User: The target is a heme-binding protein from Sphingomonadaceae, and the binder is a nanobody.

Target sequence: MRLWSKALLGTILAMAADGATAQSPTPLPRNTTPPSPQNMPGDYFDIPQSAQLKVPLGPPASGRNSAPLSPPAPSISQKLAGLAAQTALASCAADGYAITVAVSDADGRIKAALAADGTRDNGLYMAMHKTLTVVGFHMSTLQLREKIEQDPSVLQQVKPNMSLLPGGMPIWKQGVLVGAIATSGASAYVEEKCAADGIASIIGQL

Starting nanobody: DVQLVESGGGLVQPGGSLRLSCAASESISDDDIDAWYRQGPGEQRELVAVILPSGRTKYADSVKGRFTISRDNAKNMVYLLMSNLRPEDTAVYYCNRETIGPWGQGTQVTVSS

Here is the predicted structure of the unmutated complex.
């Protein structure tokens, strides 16, 4: 493989990013940042309760683990979520993009997250919020944008924690949603391609 | 992430006009979906106006013909021009971009005689 081939891709990507949203991720505030009026990024300071470290450090008290839960819905395993995330990250890296990847189950619980070296702080935040959109609407974030173009009233159904940025894709098993994968840190087309490569790497094992 | 700050609200008599502004803290592109929402006292937040990446606009039936959404990417601004205001337009108005949080404090519009 020739270095000048990648240099040409780099040049094309810069020109292809003219007006695309391949913006660098913005740093998110942390829980240790003192509150300030009006200019706080709300979600990061107000990290959703599911994202805060509130899990007990030991086995949970009796109840949850002592009684059978309902039969599990079909959902992506942690092993396959990890493989899909690693493949998406590697696919983008091979094309010269440093991205963040998140994979959730069908309920929006994160099963795997990876950030390439050199990504900015908000990549995980962006990827996670794309997965919430996918599991909420059962479609890719790009498909939802196209639906909103046709019927803008759909915006009223979009929750504040759901990203409309492209790069989120559903993971289907025999017509049933079993998870979502999302990538962040590249252009819309590249993000979707890398997510699709992640899905493709696991589709035969679902 | 983008911070959005609404301004331009105030007290106005019925039939009056206001221009709401939404300043973005980061660069804006014309590929964005920009929207104005409002929430009246004791009401749920409702979509008022949207401008799509295509430049196409849509309005709630209650404001159609009276309100105009526009944007100026060079200034990182989104606008809502409100004409022929009515008491039922009294609300806190919020702008939003791509639905990514956070929501700002909004700007109060009060229409009363």
């Amino acid at each position: 493989m020739r270095l000048w081939s990648k240099a040409l891709l780099g040049t094309i990507l810069a020109m292809a990013a003219d007006g695309a949203t391949a913006q660098s991720p913005t740093p998110l505030p942390r829980n240790t940042t003192p509150p300030s009026p009006q200019n706080m990024p709300g979600d990061y300071f107000d990290i959703p309760q599911s994202a805060q470290l509130k899990v007990p450090l030991g086995p949970p008290a009796s109840g949850r683990n002592s009684a059978p839960l309902s039969p599990p819905a079909p959902s992506i395993s942690q092993k396959l979520a990890g493989l899909a995330a690693q493949t998406a990250l590697a696919s983008c890296a091979a094309d010269g993009y440093a991205i963040t990847v998140a994979v959730s189950d069908a309920d929006g619980r994160i099963k795997a997250a990876l950030a390439a070296d050199g990504t900015r702080d908000n990549g995980l935040y962006m990827a996670m919020h794309k997965t919430l959109t996918v599991v909420g609407f059962h479609m890719s974030t790009l498909q939802l944008r196209e639906k909103i173009e046709q019927d803008p009233s759909v915006l009223q159904q979009v929750k504040p924690n759901m990203s409309l940025l492209p790069g989120g894709m559903p993971i289907w098993k025999q017509g049933v949603l079993v998870g979502a994968i999302a990538t962040s840190g590249a252009s819309a087309y590249v993000e979707e391609k890398c997510a699709a490569d992640g899905i493709a790497s696991i589709i035969g094992q679902l | 992430d983008v911070q959005l700050v609404e301004s331009g609200g105030g007290l106005v008599q019925p039939g009056g006009s206001l221009r709401l502004s939404c300043a973005a803290s980061e660069s804006i592109s014309d590929d964005d979906i920009d929207a104005w929402y409002r929430q009246g006292p004791g009401e749920q937040r409702e979509l008022v106006a949207v401008i799509l990446p295509s430049g196409r606009t849509k309005y709630a039936d209650s404001v159609k013909g009276r309100f105009t959404i526009s944007r100026d990417n060079a200034k990182n601004m989104v606008y809502l021009l409100m004409s022929n205001l009515r008491p039922e337009d009294t609300a806190v108005y919020y702008c939003n971009r791509e639905t990514i949080g956070p929501w700002g404090q909004g700007t109060q519009v009060t229409v009363s005689s």

What is the site like?

Reply: It centers on the target's helical residues from Arg145 to Gln156 and the following loop through Leu165. Numbering is sequential along each chain and follows no antibody scheme. None of these binders has been made or tested, so all structures and binding effects are predictions.

User: Is the aspartate 30 to asparagine variant predicted to bind more strongly than the starting design?

Reply: No, it appears comparable. Neither residue makes a lasting target contact from this CDR1 position, which may be why losing the charge matters little, although the pose shifts. The starting design remains the current lead.

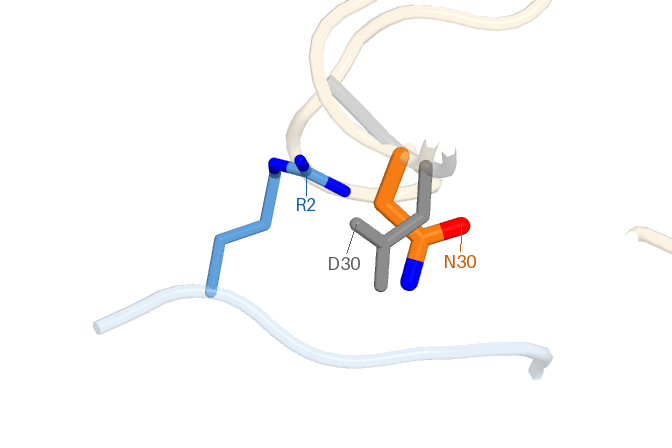
Aspartate 30 to asparagine, with the old side chain in gray, the new one in orange and target Arg2 in blue. In every panel, a dashed line is a polar contact in that particular model; some don't hold up in repeat predictions, and the text doesn't count them.

User: Is leucine 52 to phenylalanine better, worse or the same for binding?

Reply: Worse, by prediction. Leu52 in CDR2 nestles against target Ile148, Glu149 and Pro152. An aromatic ring may be too bulky there, but the variant has no reliable pose to confirm that. Leucine stays.

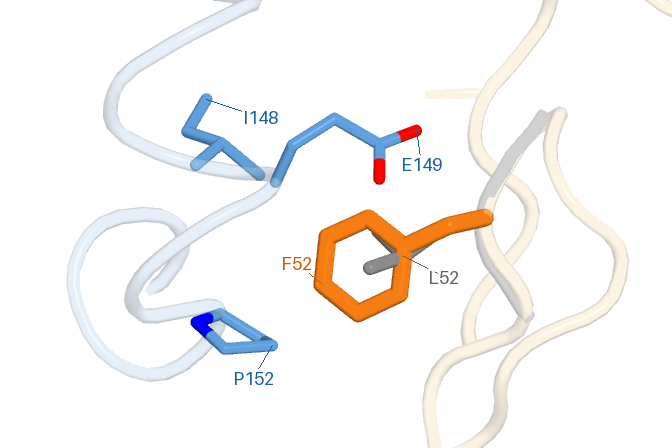
Leucine 52 to phenylalanine, overlaid on the earlier pose with target Ile148, Glu149 and Pro152.

User: Assume proline 102 to arginine is introduced. Is binding predicted to drop?

Reply: Yes, it is predicted to drop. Pro102 in CDR3 rests against target Pro41. Arginine replaces a rigid ring with a long, charged chain, but the variant cannot be placed with confidence, so its contacts are unknown. Proline is kept.

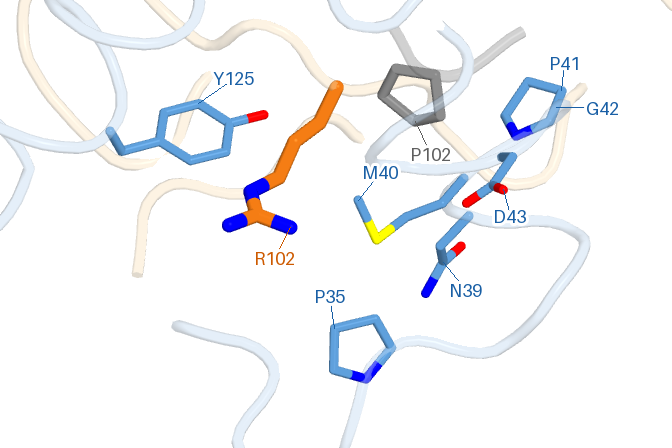
Proline 102 to arginine, with target residues including Met40, Pro41 and Asp43.

User: Does threonine 99 to asparagine improve affinity?

Reply: Yes, predicted affinity improves. Thr99 in CDR3 lies against target Val158 and Leu164 and hydrogen bonds to the backbone of Met162. Asparagine keeps these contacts and adds a bond to the backbone of target Lys159, so its amide seems well suited to this loop.

As the pose shifts, binder Glu98 gains a backbone-to-backbone hydrogen bond with target Leu164, while binder Trp103 leaves target Pro160. This variant becomes the current lead.

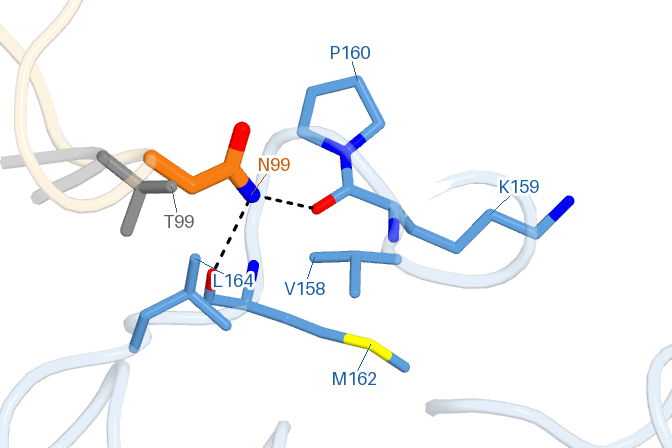
Threonine 99 to asparagine, with target Val158, Lys159, Met162 and Leu164.

User: In what direction, if any, would leucine 52 to tyrosine move binding?

Reply: Sharply downward, in the prediction. No dependable pose emerges, so I can only infer that a large ring with a polar hydroxyl fits poorly where leucine meets target Ile148, Glu149 and Pro152. The substitution is dropped.

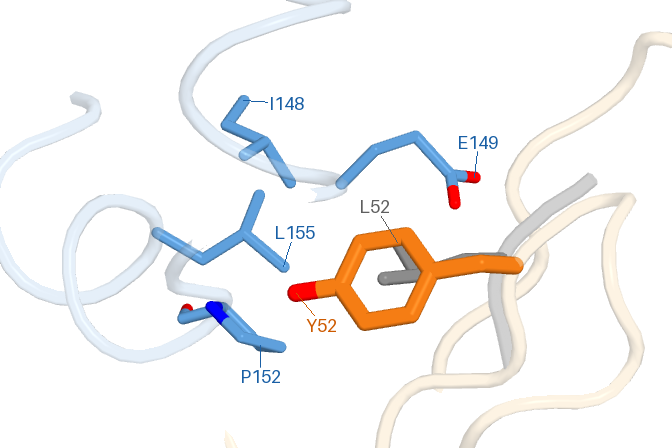
Leucine 52 to tyrosine, overlaid on the earlier pose with target Ile148, Glu149, Pro152 and Leu155.

User: If the binder carried proline 102 to isoleucine, would binding get stronger?

Reply: No, it is expected to weaken greatly. In the current lead, Pro102 only grazes target Ala51. Isoleucine, in a shifted pose, just brushes target Asn122, Tyr125 and Met126. Such light contacts do not explain the loss. Since arginine also fares poorly, proline may help shape CDR3, and it stays.

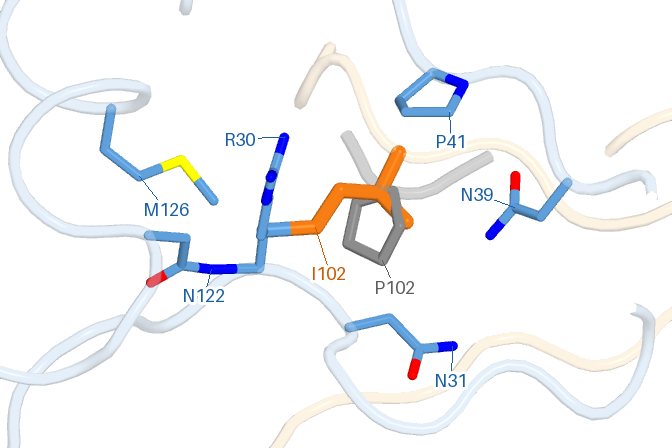
Proline 102 to isoleucine, with target residues including Pro41, Asn122 and Met126.

User: Is the lysine 58 to tyrosine variant predicted to bind more strongly?

Reply: Yes, it is predicted to bind far more strongly. Lys58 in CDR2 touches target Pro152 and Ser153. Tyrosine keeps both, extends to Leu155 and Gln156, and hydrogen bonds to Gln156. Its broad ring and polar tip probably complement this partly hydrophobic helical surface. The pose shifts and binder Asn99 loses contact with target Val158. The current lead now carries Tyr58 and Asn99.

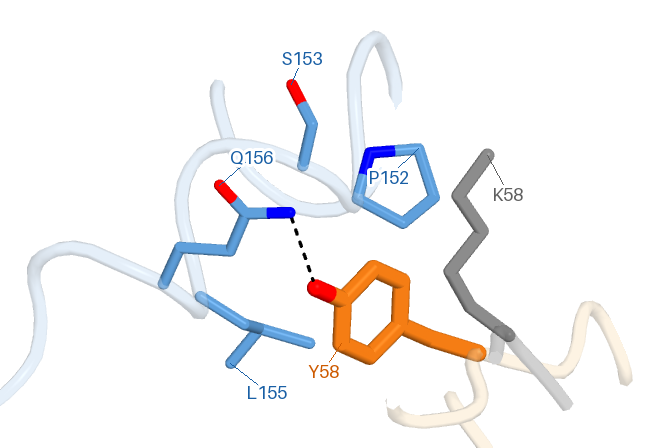
Lysine 58 to tyrosine, with target Pro152, Ser153, Leu155 and Gln156.

User: Is asparagine 99 to aspartate better, worse or the same as the current lead?

Reply: Far worse, by prediction. Asn99 touches target Leu164 and hydrogen bonds to the backbone of Lys159 and Met162. Aspartate has a similar shape, but its charged side chain cannot donate hydrogen bonds to backbone carbonyls. That is a plausible cause, though the variant's pose is uncertain. Asparagine stays.

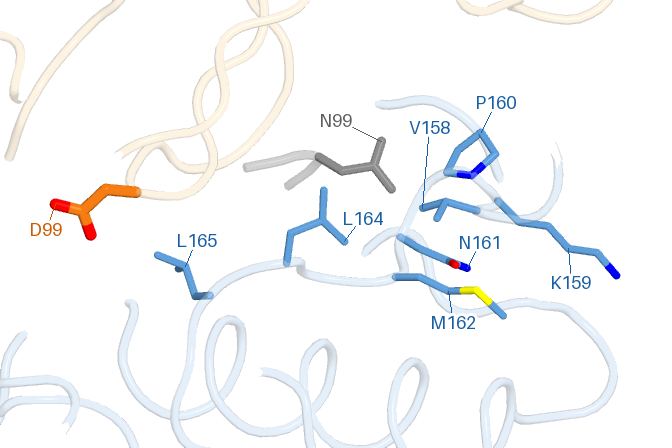
Asparagine 99 to aspartate, overlaid on the earlier pose with target Lys159, Met162 and Leu164.

User: Suppose isoleucine 100 to valine is introduced. Is binding predicted to drop?

Reply: No, it is predicted to stay level. Ile100 in CDR3 sits against target Tyr125, Met126, His129 and Ser163. Valine keeps these and also meets Asn161 as the pose adjusts, so a smaller branched hydrophobic residue seems sufficient. The current lead retains isoleucine.

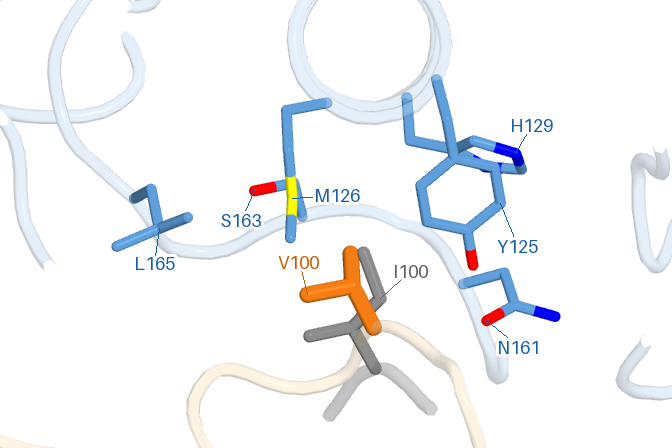
Isoleucine 100 to valine, with target Tyr125, Met126, His129, Asn161 and Ser163.

User: Does aspartate 32 to phenylalanine improve affinity?

Reply: No, predicted affinity is steady. Asp32 in CDR1 only skims target Arg145, and phenylalanine finds no consistent partner in the shifted pose. Neither appears to contribute much, and the current lead is unchanged.

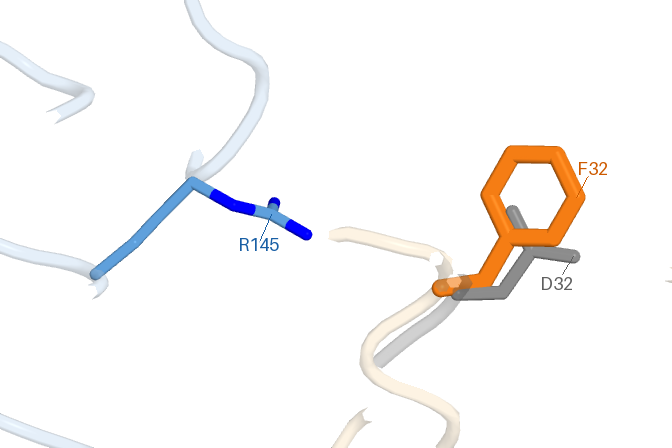
Aspartate 32 to phenylalanine, with target Arg145.

User: In what direction would leucine 52 to phenylalanine move binding, now that Tyr58 and Asn99 are present?

Reply: Steeply downward, as modelled. The ring keeps leucine's contacts with target Ile148, Glu149 and Pro152 and adds Leu155. However, the pose shifts and binder Ser54 loses its backbone hydrogen bond to target Glu149. The extra bulk may displace CDR2, costing more than the added contact provides. Leucine stays.

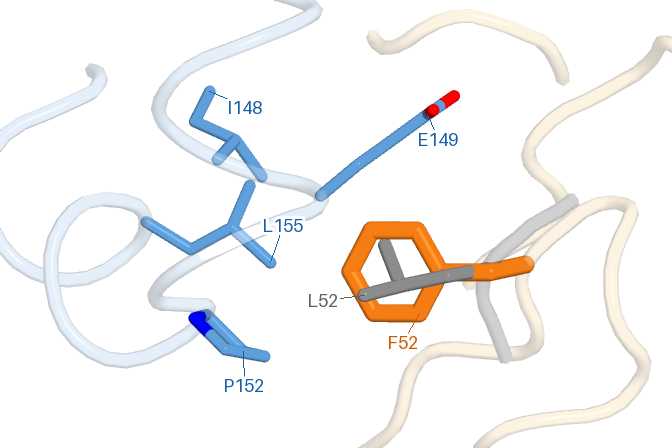
Leucine 52 to phenylalanine, with target Ile148, Glu149, Pro152 and Leu155.

User: If the binder carried glutamate 98 to glutamine, would binding get stronger?

Reply: No, computed binding stays about the same. The pose shifts and this CDR3 residue loses its salt bridge to target Arg145, but it keeps the backbone bond with Leu164 and the contact with Leu165. The charge pair therefore seems dispensable, perhaps because separating charges from water offsets their attraction. The current lead keeps Glu98.

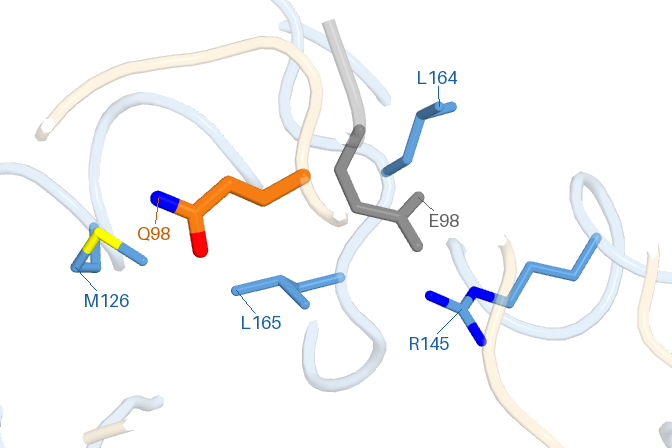
Glutamate 98 to glutamine, with target Met126, Arg145, Leu164 and Leu165.

User: Is the tyrosine 58 to leucine variant predicted to bind more strongly?

Reply: No, it is predicted to bind more weakly. In a shifted pose, leucine still reaches target Pro152, Ser153 and Leu155, but both the packing and the hydrogen bond with Gln156 disappear. This suggests that reaching Gln156 is part of tyrosine's value. Tyrosine stays.

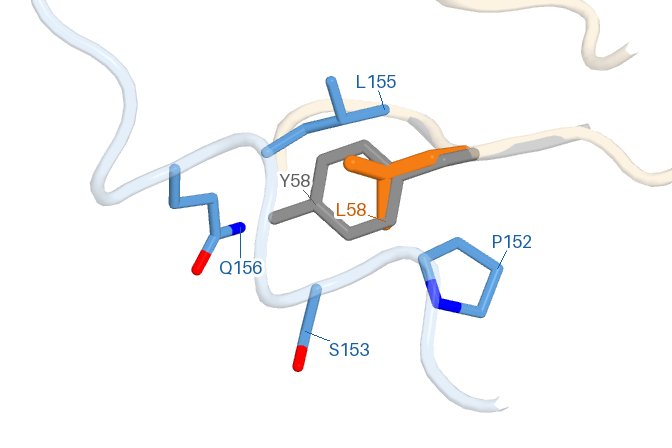
Tyrosine 58 to leucine, with target Pro152, Ser153, Leu155 and Gln156.

User: Is leucine 52 to lysine better, worse or the same?

Reply: Far worse, in the prediction. Lysine could in principle pair with target Glu149, but leucine's patch also includes the nonpolar Ile148 and Pro152, where a charge may be costly to bury. Without a trustworthy pose, that remains an inference. Leucine is retained.

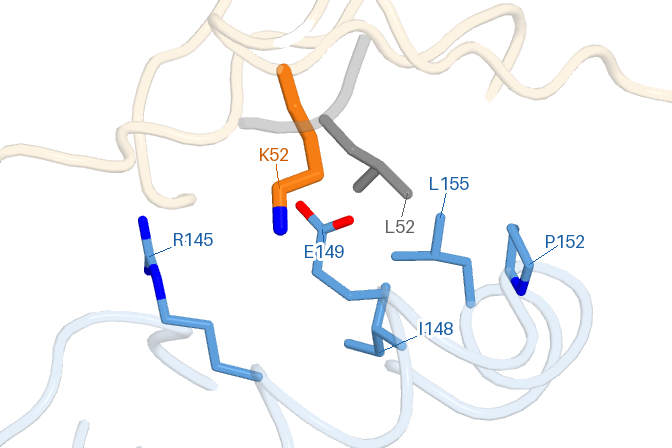
Leucine 52 to lysine, overlaid on the earlier pose with target Arg145, Ile148, Glu149 and Pro152.

User: Assume isoleucine 100 to arginine is introduced. Is binding predicted to drop?

Reply: Yes, a large drop is predicted. The pose shifts, and arginine trades isoleucine's contacts with target Tyr125, Met126, His129 and Ser163 for Leu165. Binder Ile33 also leaves target Arg145, and binder Gly101 loses its backbone hydrogen bond to target Tyr125. A long, charged chain apparently cannot settle where isoleucine and valine do. Isoleucine stays.

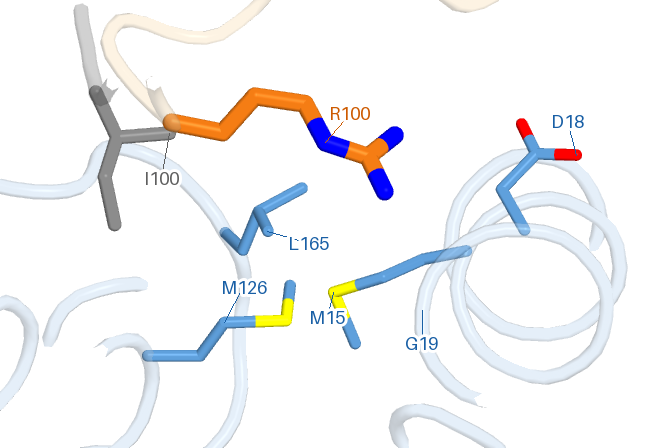
Isoleucine 100 to arginine, with target residues including Met126 and Leu165.

User: Does asparagine 99 to tyrosine improve affinity?

Reply: No, predicted affinity falls sharply. The hydrogen bonds to the target backbone at Lys159 and Met162 vanish, and tyrosine makes only glancing contact with Met162 and Leu164. The ring is probably too large to sit close to this loop. Binder Ile100 picks up target Met162 in the shifted pose, which does not compensate. Asparagine is kept.

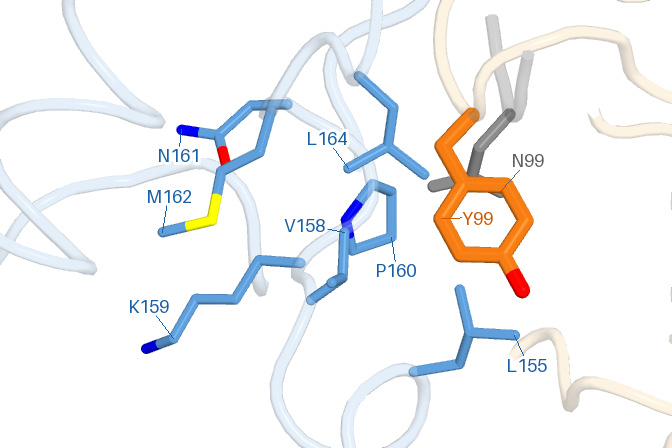
Asparagine 99 to tyrosine, with target residues including Lys159, Met162 and Leu164.

User: Which design is best overall?

Reply: The one carrying threonine 99 to asparagine and lysine 58 to tyrosine. It is predicted to bind far better than the start, with a confidently modelled interface.

Final sequence: DVQLVESGGGLVQPGGSLRLSCAASESISDDDIDAWYRQGPGEQRELVAVILPSGRTYYADSVKGRFTISRDNAKNMVYLLMSNLRPEDTAVYYCNRENIGPWGQGTQVTVSS

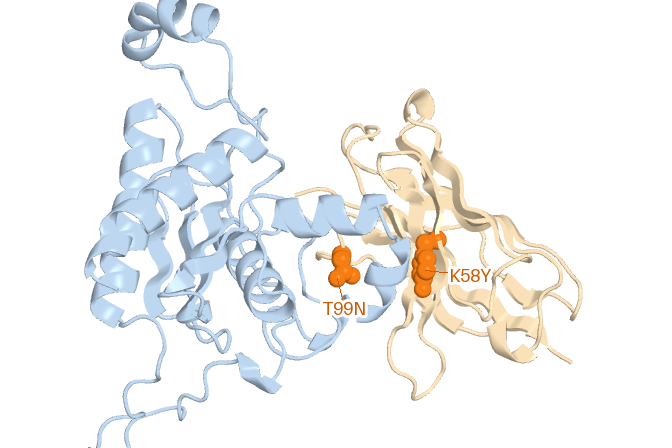
The final complex, with the target in pale blue, the binder in pale orange, and binder Tyr58 and Asn99 as orange spheres.

User: What does this target want from a binder?

Reply: The predictions favor a close fit from both CDR2 and CDR3. In CDR2, they favor tyrosine at 58, long enough to reach and hydrogen bond to target Gln156, and leucine at 52 against target Ile148, Glu149 and Pro152. Binder Ser54 and Arg56 add hydrogen bonds nearby, though no variant probes them.

In CDR3, they favor a small, neutral hydrogen bond donor at 99, with asparagine ahead of threonine, to engage the target's loop backbone. Position 100 suits isoleucine or valine against target Tyr125, Met126 and His129, and 102 is best left as proline. The substitutions at binder positions 30, 32 and 98 make little predicted difference.

The predictions argue against aromatic rings or lysine at 52, aspartate or tyrosine at 99, arginine at 100, and arginine or isoleucine at 102.